# Editing a minibinder against Ribonuclease H

The target was Ribonuclease H: MYQKIKIFTDGSCLGNPGPGGYGVILYYKKYIKEFSAGYKLTTNNRMELMAAIVALEAIKKPCKIIINTDSLYVIQGLTQWIHNWKQNDWKSIKNKSIKNIDLWQRLDIAITPHILRYKWLKGHSGHPENDRCNKLAQIAANNPKYDDILCIKNHII

The starting binder was: QSLLEEKIVTLEELRSFIKSLQNDPDVVVLVLEPDSDDRYELTVFKRVYEDDDEVIEQLIYLIQRKGDKFVVSLLSKEKYYDFEDEE

This is the structural model for those sequences.
Amino acid sequence: MYQKIKIFTDGSCLGNPGPGGYGVILYYKKYIKEFSAGYKLTTNNRMELMAAIVALEAIKKPCKIIINTDSLYVIQGLTQWIHNWKQNDWKSIKNKSIKNIDLWQRLDIAITPHILRYKWLKGHSGHPENDRCNKLAQIAANNPKYDDILCIKNHII
Amino acid sequence: QSLLEEKIVTLEELRSFIKSLQNDPDVVVLVLEPDSDDRYELTVFKRVYEDDDEVIEQLIYLIQRKGDKFVVSLLSKEKYYDFEDEE
């Protein structure tokens, strides 16, 4: 029988691009685990993706997982775009590269062992868990310790 | 729960410890998070079986870098019994 886990995720960026961070709240049984990380130069969408990725990677066994996010970018990618990208062997149409392909591929691997449901949270709708994730992300963004290497390369070019 | 035990380990011993948790078939969740510059918190949610009952155990370790060594401390060990009327 699959274990059940509920995840709340949020990303934040102090400029786009700029310092950013992610926040995660993971619920397993009665337990709650919060975690976050800050990146010196990144984008909001990369932090939204990273939040989902690190949350799923923390789960070491196949589980039934509900992912709550206010990121339509993440939701649409997971529910629509990844399917098409995989059918096309991760090649974009008409010579356009897939933005953030490094993180999308990492996320695709991270979702594979699990049975997932995605819940979109409308922003500023009074969701305490989403508010807490946003606060975690903002605190991390204000004291960033990591480099988002691929974001740095892409931004320069 | 008070500090249960401390162990001073090398980097290789720390890597081996974390790798053993990653490979443990009963570990459901494993989170390693920096707490400060030289301090990390490791949270483990693990299934443990007592007689016929599945018990969910939360282990919280503090990992503190001290020069070229690490002090690994078990800060918390709590058990949760899985009941049917949990909603």

All effects on binding, like the structures behind them, were computed predictions rather than laboratory measurements.

## The binder's sheet and its loops

Trial 1 changed isoleucine 56 to leucine and glutamate 78 to lysine. Predicted affinity decreased. In the binder's fourth strand, Ile56 had rested against target Tyr28, Lys29 and Tyr31, while Glu78, in the fifth, grazed target Tyr31. The variant could not be placed reliably, so its contacts offered no explanation.

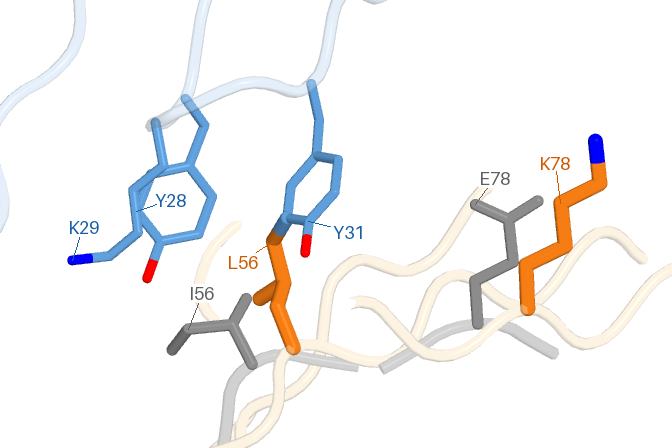
Isoleucine 56 to leucine and glutamate 78 to lysine, with old side chains gray, new ones orange, and target Tyr28, Lys29 and Tyr31 blue. The close-ups each come from a single predicted structure, whose polar contacts are dashed; the description keeps to bonds found in a majority of the models.

Trial 2 converted valines 28 and 29 to glutamine, which lowered predicted affinity. These second-strand valines had covered target Tyr28, Leu26 and Ala58. No dependable pose emerged, but polar amides plausibly suited that nonpolar patch poorly.

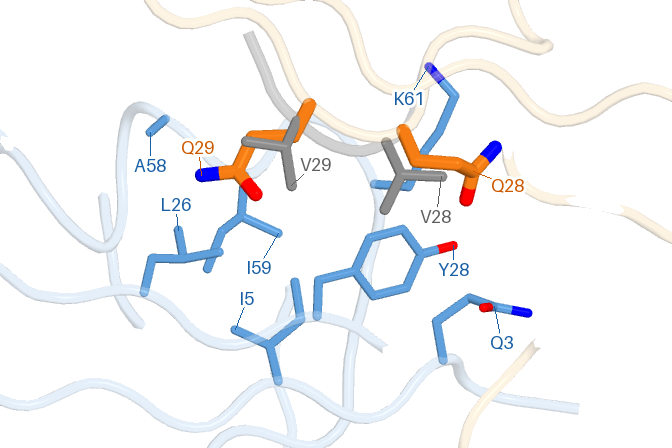
Valines 28 and 29 to glutamine, overlaid on the earlier pose near target Leu26, Tyr28 and Ala58.

In trial 3, valine 29 to methionine and aspartate 82 to tyrosine decreased predicted affinity. The variant's placement was uncertain. Either lengthening the side chain beside target Leu26 or losing the loop aspartate's salt bridge to target Lys29 could have been responsible.

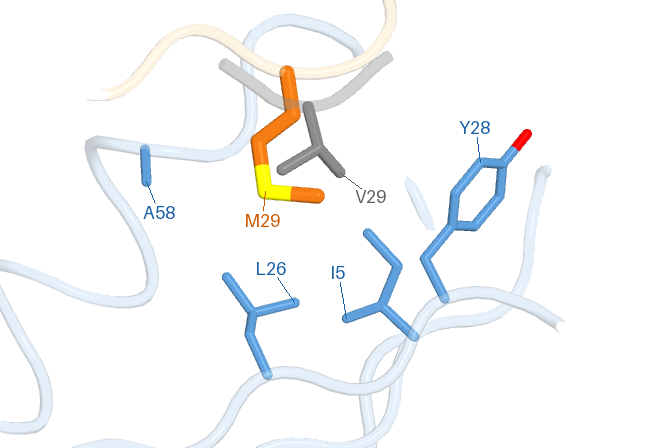
Valine 29 to methionine, with target Ile5, Leu26, Tyr28 and Ala58.

Trial 4 paired aspartate 37 to glutamine with glutamate 78 to valine, and predicted affinity fell. Binder Asp37, in a loop, had no stable partner, and Glu78 was peripheral. With the new pose unresolved, the loss went unexplained.

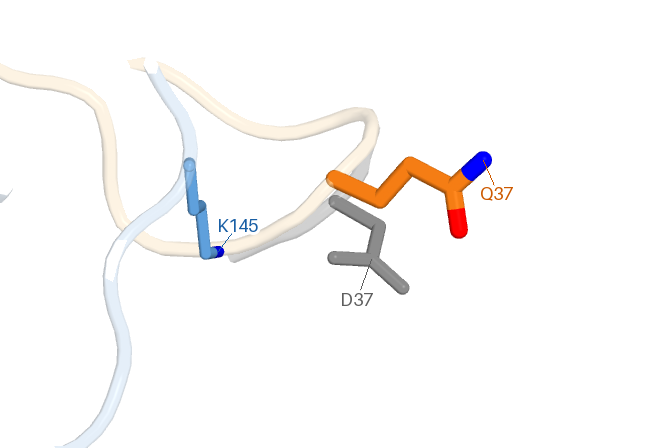
Aspartate 37 to glutamine, overlaid on the earlier pose near target Lys145.

Trial 5 combined valine 31 to isoleucine, isoleucine 56 to leucine and tyrosine 80 to phenylalanine. Predicted affinity decreased. Binder Val31 had lain against target Lys33 and Phe35, and binder Tyr80 against target Lys30 and Tyr31. These conservative edits gave no clear pose, suggesting that preserving hydrophobicity was not enough.

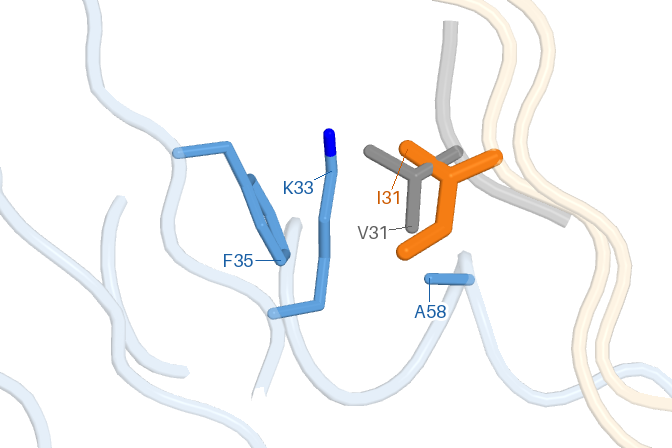
Valine 31 to isoleucine, with target Lys33, Phe35 and Ala58.

Trial 6, proline 34 to leucine, left predicted affinity about the same and was not kept. The second-strand proline had only brushed target Tyr146, and the leucine's contacts could not be established.

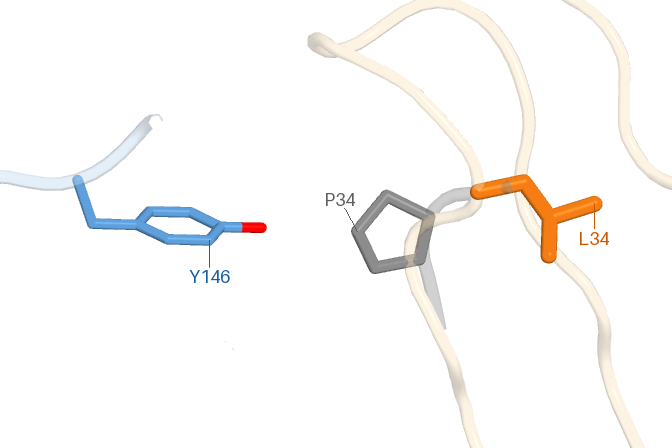
Proline 34 to leucine, overlaid on the earlier pose near target Tyr146.

Trial 7 changed proline 25 to glutamine, glutamate 33 to serine and glutamine 58 to tyrosine, reducing predicted affinity. The original residues had met target Lys61 (faintly), Phe35 and Tyr31, respectively. Serine may have been too short or tyrosine too bulky, but no trustworthy pose settled the matter.

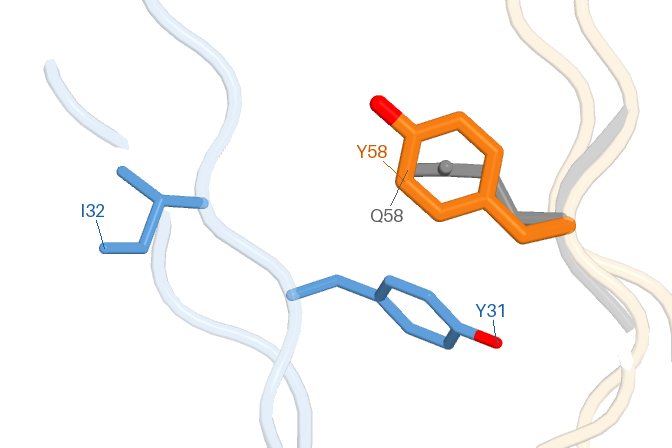
Glutamine 58 to tyrosine, overlaid on the earlier pose near target Tyr31 and Ile32.

When trial 8 converted glutamates 78 and 86 to arginine, predicted affinity decreased. The glutamates had skimmed target Tyr31 and Lys30, respectively. Although the new arrangement was uncertain, this lysine-rich region may have repelled the added positive charge.

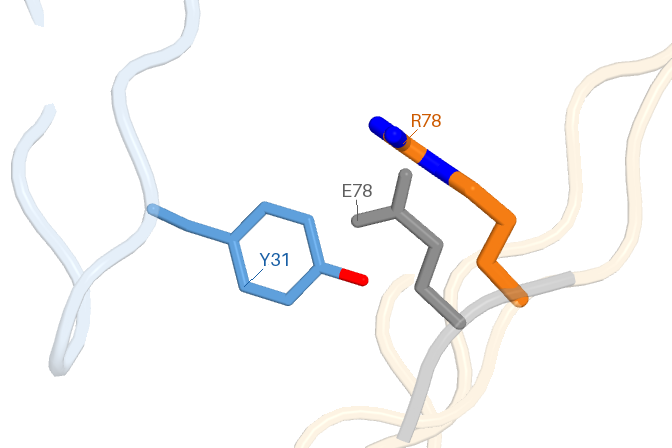
Glutamate 78 to arginine, with target Tyr31.

## Around the target's tyrosines

Trial 9 introduced leucine 30 to phenylalanine and phenylalanine 45 to leucine. Predicted affinity dropped. Binder Leu30 had formed a backbone hydrogen bond with target Ala58 and leaned on target Lys60. In the binder's third strand, Phe45 had covered target Tyr28, Tyr31 and Lys33. The variant lacked a reliable pose, and neither edit could be blamed alone.

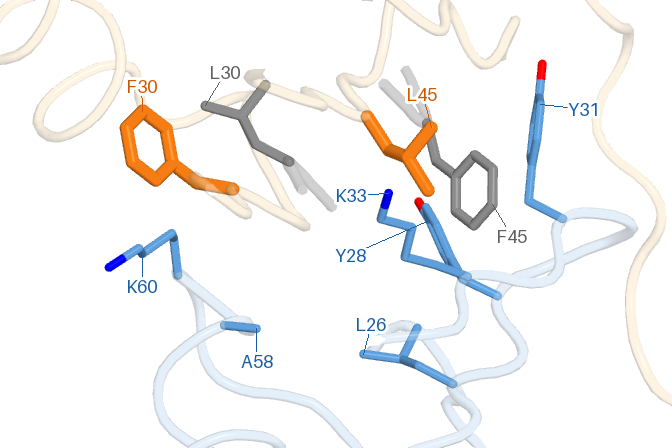
Leucine 30 to phenylalanine and phenylalanine 45 to leucine, with target Tyr28, Tyr31, Lys33, Ala58 and Lys60.

Trial 10 joined proline 34 to leucine, phenylalanine 45 to leucine and isoleucine 56 to leucine. Predicted affinity increased, and this variant replaced the starting design as the running best. Binder Leu34 now lay against target Tyr146 and made a backbone hydrogen bond to it, perhaps helped by the backbone NH that proline lacks. Binder Leu45 retained target Tyr28 and Tyr31, while binder Leu56 retained target Tyr28 and Lys29.

Elsewhere, binder Tyr40 reached target Ile156 and binder Gln58 hydrogen-bonded to target Tyr31, although the losses included binder Glu41's salt bridge to target Lys33. Each edit had appeared earlier without a gain, so their value apparently depended on the accompanying edits.

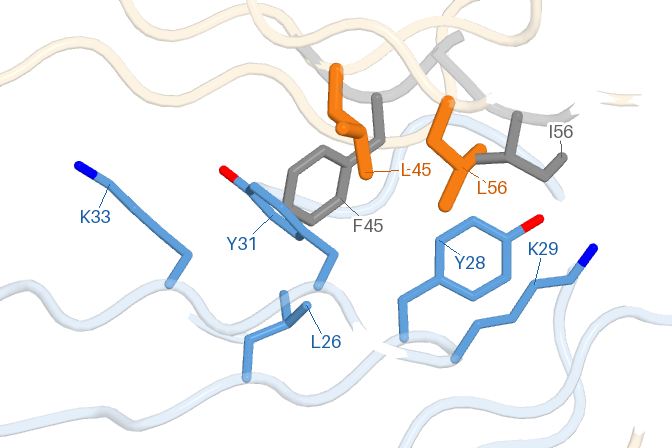
Isoleucine 56 to leucine and phenylalanine 45 to leucine, with target Leu26, Tyr28, Lys29, Tyr31 and Lys33.

Trial 11 changed leucine 14 to tyrosine and leucine 45 to glutamine. Predicted affinity decreased sharply. Leu14, in the binder's first helix, had touched target Ile156, and binder Leu45 had sat against target Tyr28 and Tyr31. No convincing pose remained, possibly because added bulk or polarity disrupted these hydrophobic contacts.

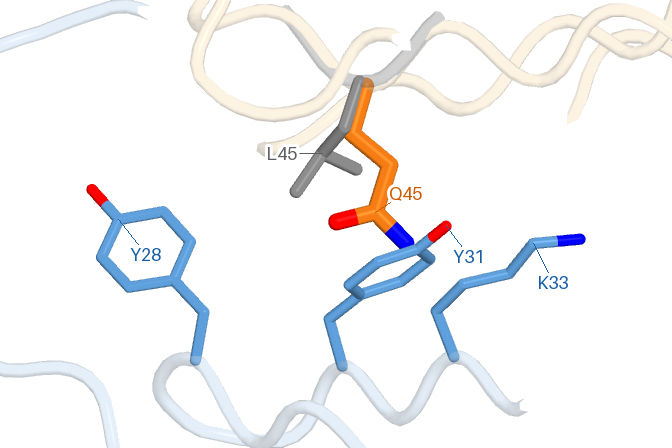
Leucine 45 to glutamine, overlaid on the earlier pose near target Tyr28, Tyr31 and Lys33.

Trial 12, arginine 47 to aspartate, increased predicted affinity and was carried forward. The third-strand arginine had scarcely reached target Tyr28, whereas aspartate hydrogen-bonded to it and formed a salt bridge with target Lys29. Charge complementarity probably helped. The binder also shifted, gaining hydrogen bonds to target Gln3, Lys60 and Lys61, while its second strand lost backbone pairing with target Ala58 and Lys60 and contact with target Leu26.

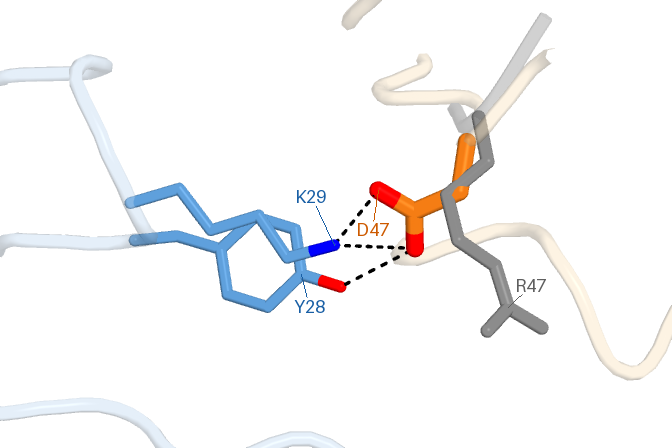
Arginine 47 to aspartate, with the old binder overlaid on the new pose near target Tyr28 and Lys29.

In trial 13, aspartate 26 to glutamate and threonine 43 to asparagine brought a large decrease in predicted affinity. Binder loop position 26 kept its marginal contact with target Gln3 and Lys61. Binder Thr43 had nestled against target Tyr31, which asparagine hardly touched, and hydrogen bonds to target Tyr28 and Lys30 disappeared. Losing the branched, strand-favoring threonine may have mattered, although that edit was not isolated.

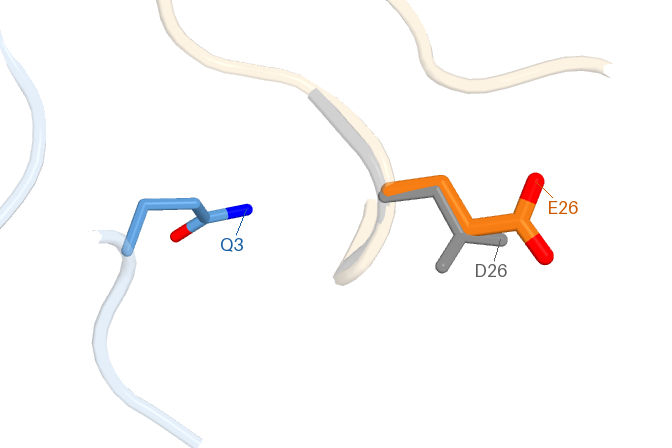
Aspartate 26 to glutamate, with target Gln3.

## The second strand and its surroundings

Trial 14 changed aspartate 35 to leucine and tyrosine 80 to methionine. Predicted affinity rose, and both edits entered the running best. Binder position 35 traded a glancing contact with target Tyr146 for one with target Lys145. Binder Tyr80 had by then lost steady contact, whereas flexible methionine settled against target Tyr31. The pose shifted again, restoring the backbone bond between binder Val28 and target Lys60 while shedding other hydrogen bonds nearby. Either edit could have driven the gain.

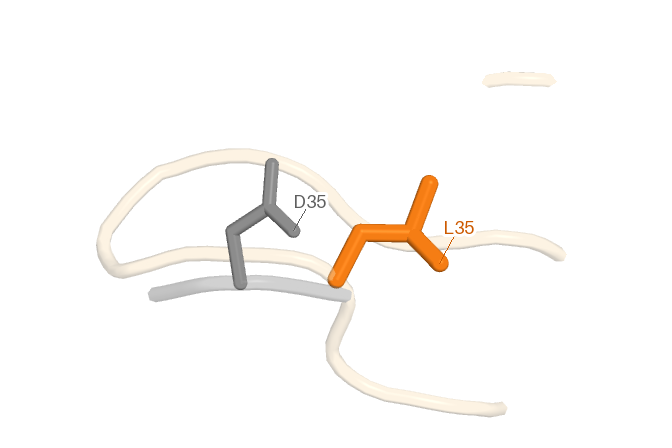
Aspartate 35 to leucine, with the old binder overlaid on the new pose and no target residue near enough to draw.

With valine 29 to threonine in trial 15, predicted affinity fell steeply. The valine had rested on target Leu26, and the variant had no well-defined placement. Threonine has nearly valine's shape but replaces a methyl with a hydroxyl, so this single edit suggested a need for a nonpolar side chain. The earlier glutamine result agreed, and the methionine result hinted that shape might matter too.

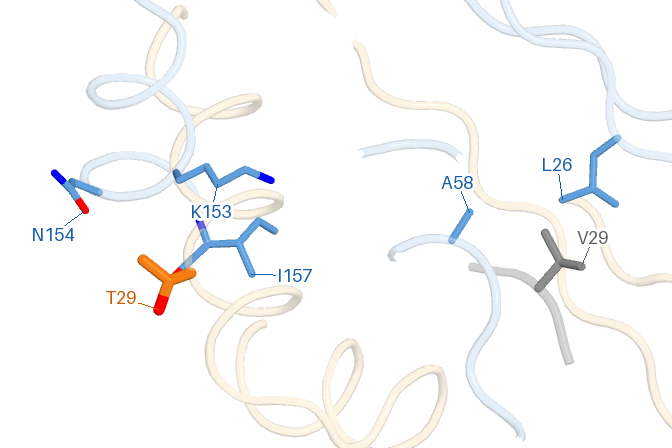
Valine 29 to threonine, overlaid on the earlier pose near target Leu26, Ala58 and Ile157.

Trial 16 combined glutamine 22 to serine with leucine 30 to valine. Predicted affinity increased, and both edits were kept. Ser22, in the binder's first helix, grazed target Lys60 as glutamine had. Binder Val30 preserved leucine's backbone bond to target Ala58 and its contact with target Lys60. These unchanged contacts did not explain the gain, though valine's preference for strands may have contributed.

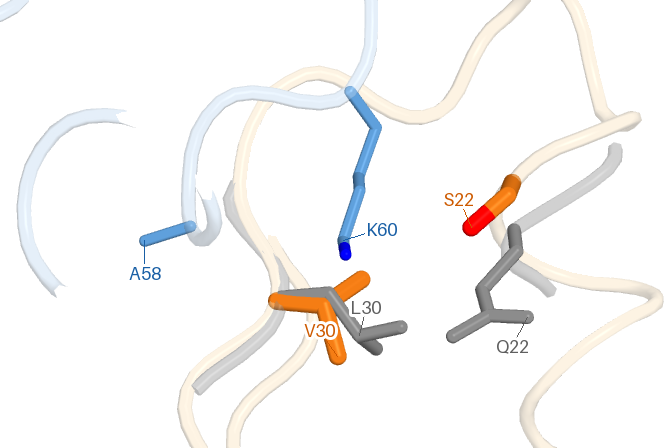
Leucine 30 to valine and glutamine 22 to serine, with target Ala58 and Lys60.

## The whole interface

The overall best design carried the edits of trials 10, 12, 14 and 16, and its predicted affinity far exceeded that of the start.

Its sequence was: QSLLEEKIVTLEELRSFIKSLSNDPDVVVVVLELLSDDRYELTVLKDVYEDDDEVLEQLIYLIQRKGDKFVVSLLSKEKMYDFEDEE

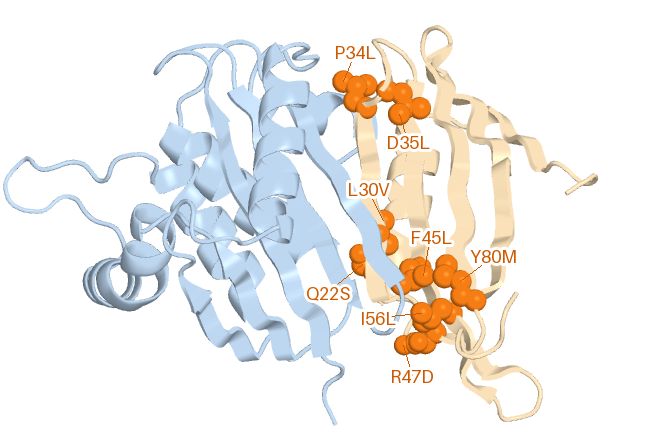
The final complex, with the target pale blue, the binder pale orange and side chains that differ from the start as orange spheres.

The predictions favored a binder strand whose Val28 and Val30 paired with the backbone of target Lys60 and Ala58, with compact, nonpolar Val29 and Val31 against target Leu26 and Phe35. Around target Tyr28 and Tyr31, they favored nonpolar side chains at binder positions 45, 56 and 80, supported by a hydrogen bond from binder Gln58. Binder Leu14, Leu32 and Tyr40 covered target Ile156, and binder Leu34 lay against target Lys145 and Tyr146.

Acidic binder residues matched the target's lysines: Asp47 met Lys29 and Lys61, Glu54 met Lys29, Asp82 met Lys30, and Glu33 met Lys33. The clearest thing to avoid was polarity at binder position 29. Less certainly, because the edits came in pairs, the predictions disfavored glutamine at binder position 45, asparagine at 43 and added positive charge at 78 or 86.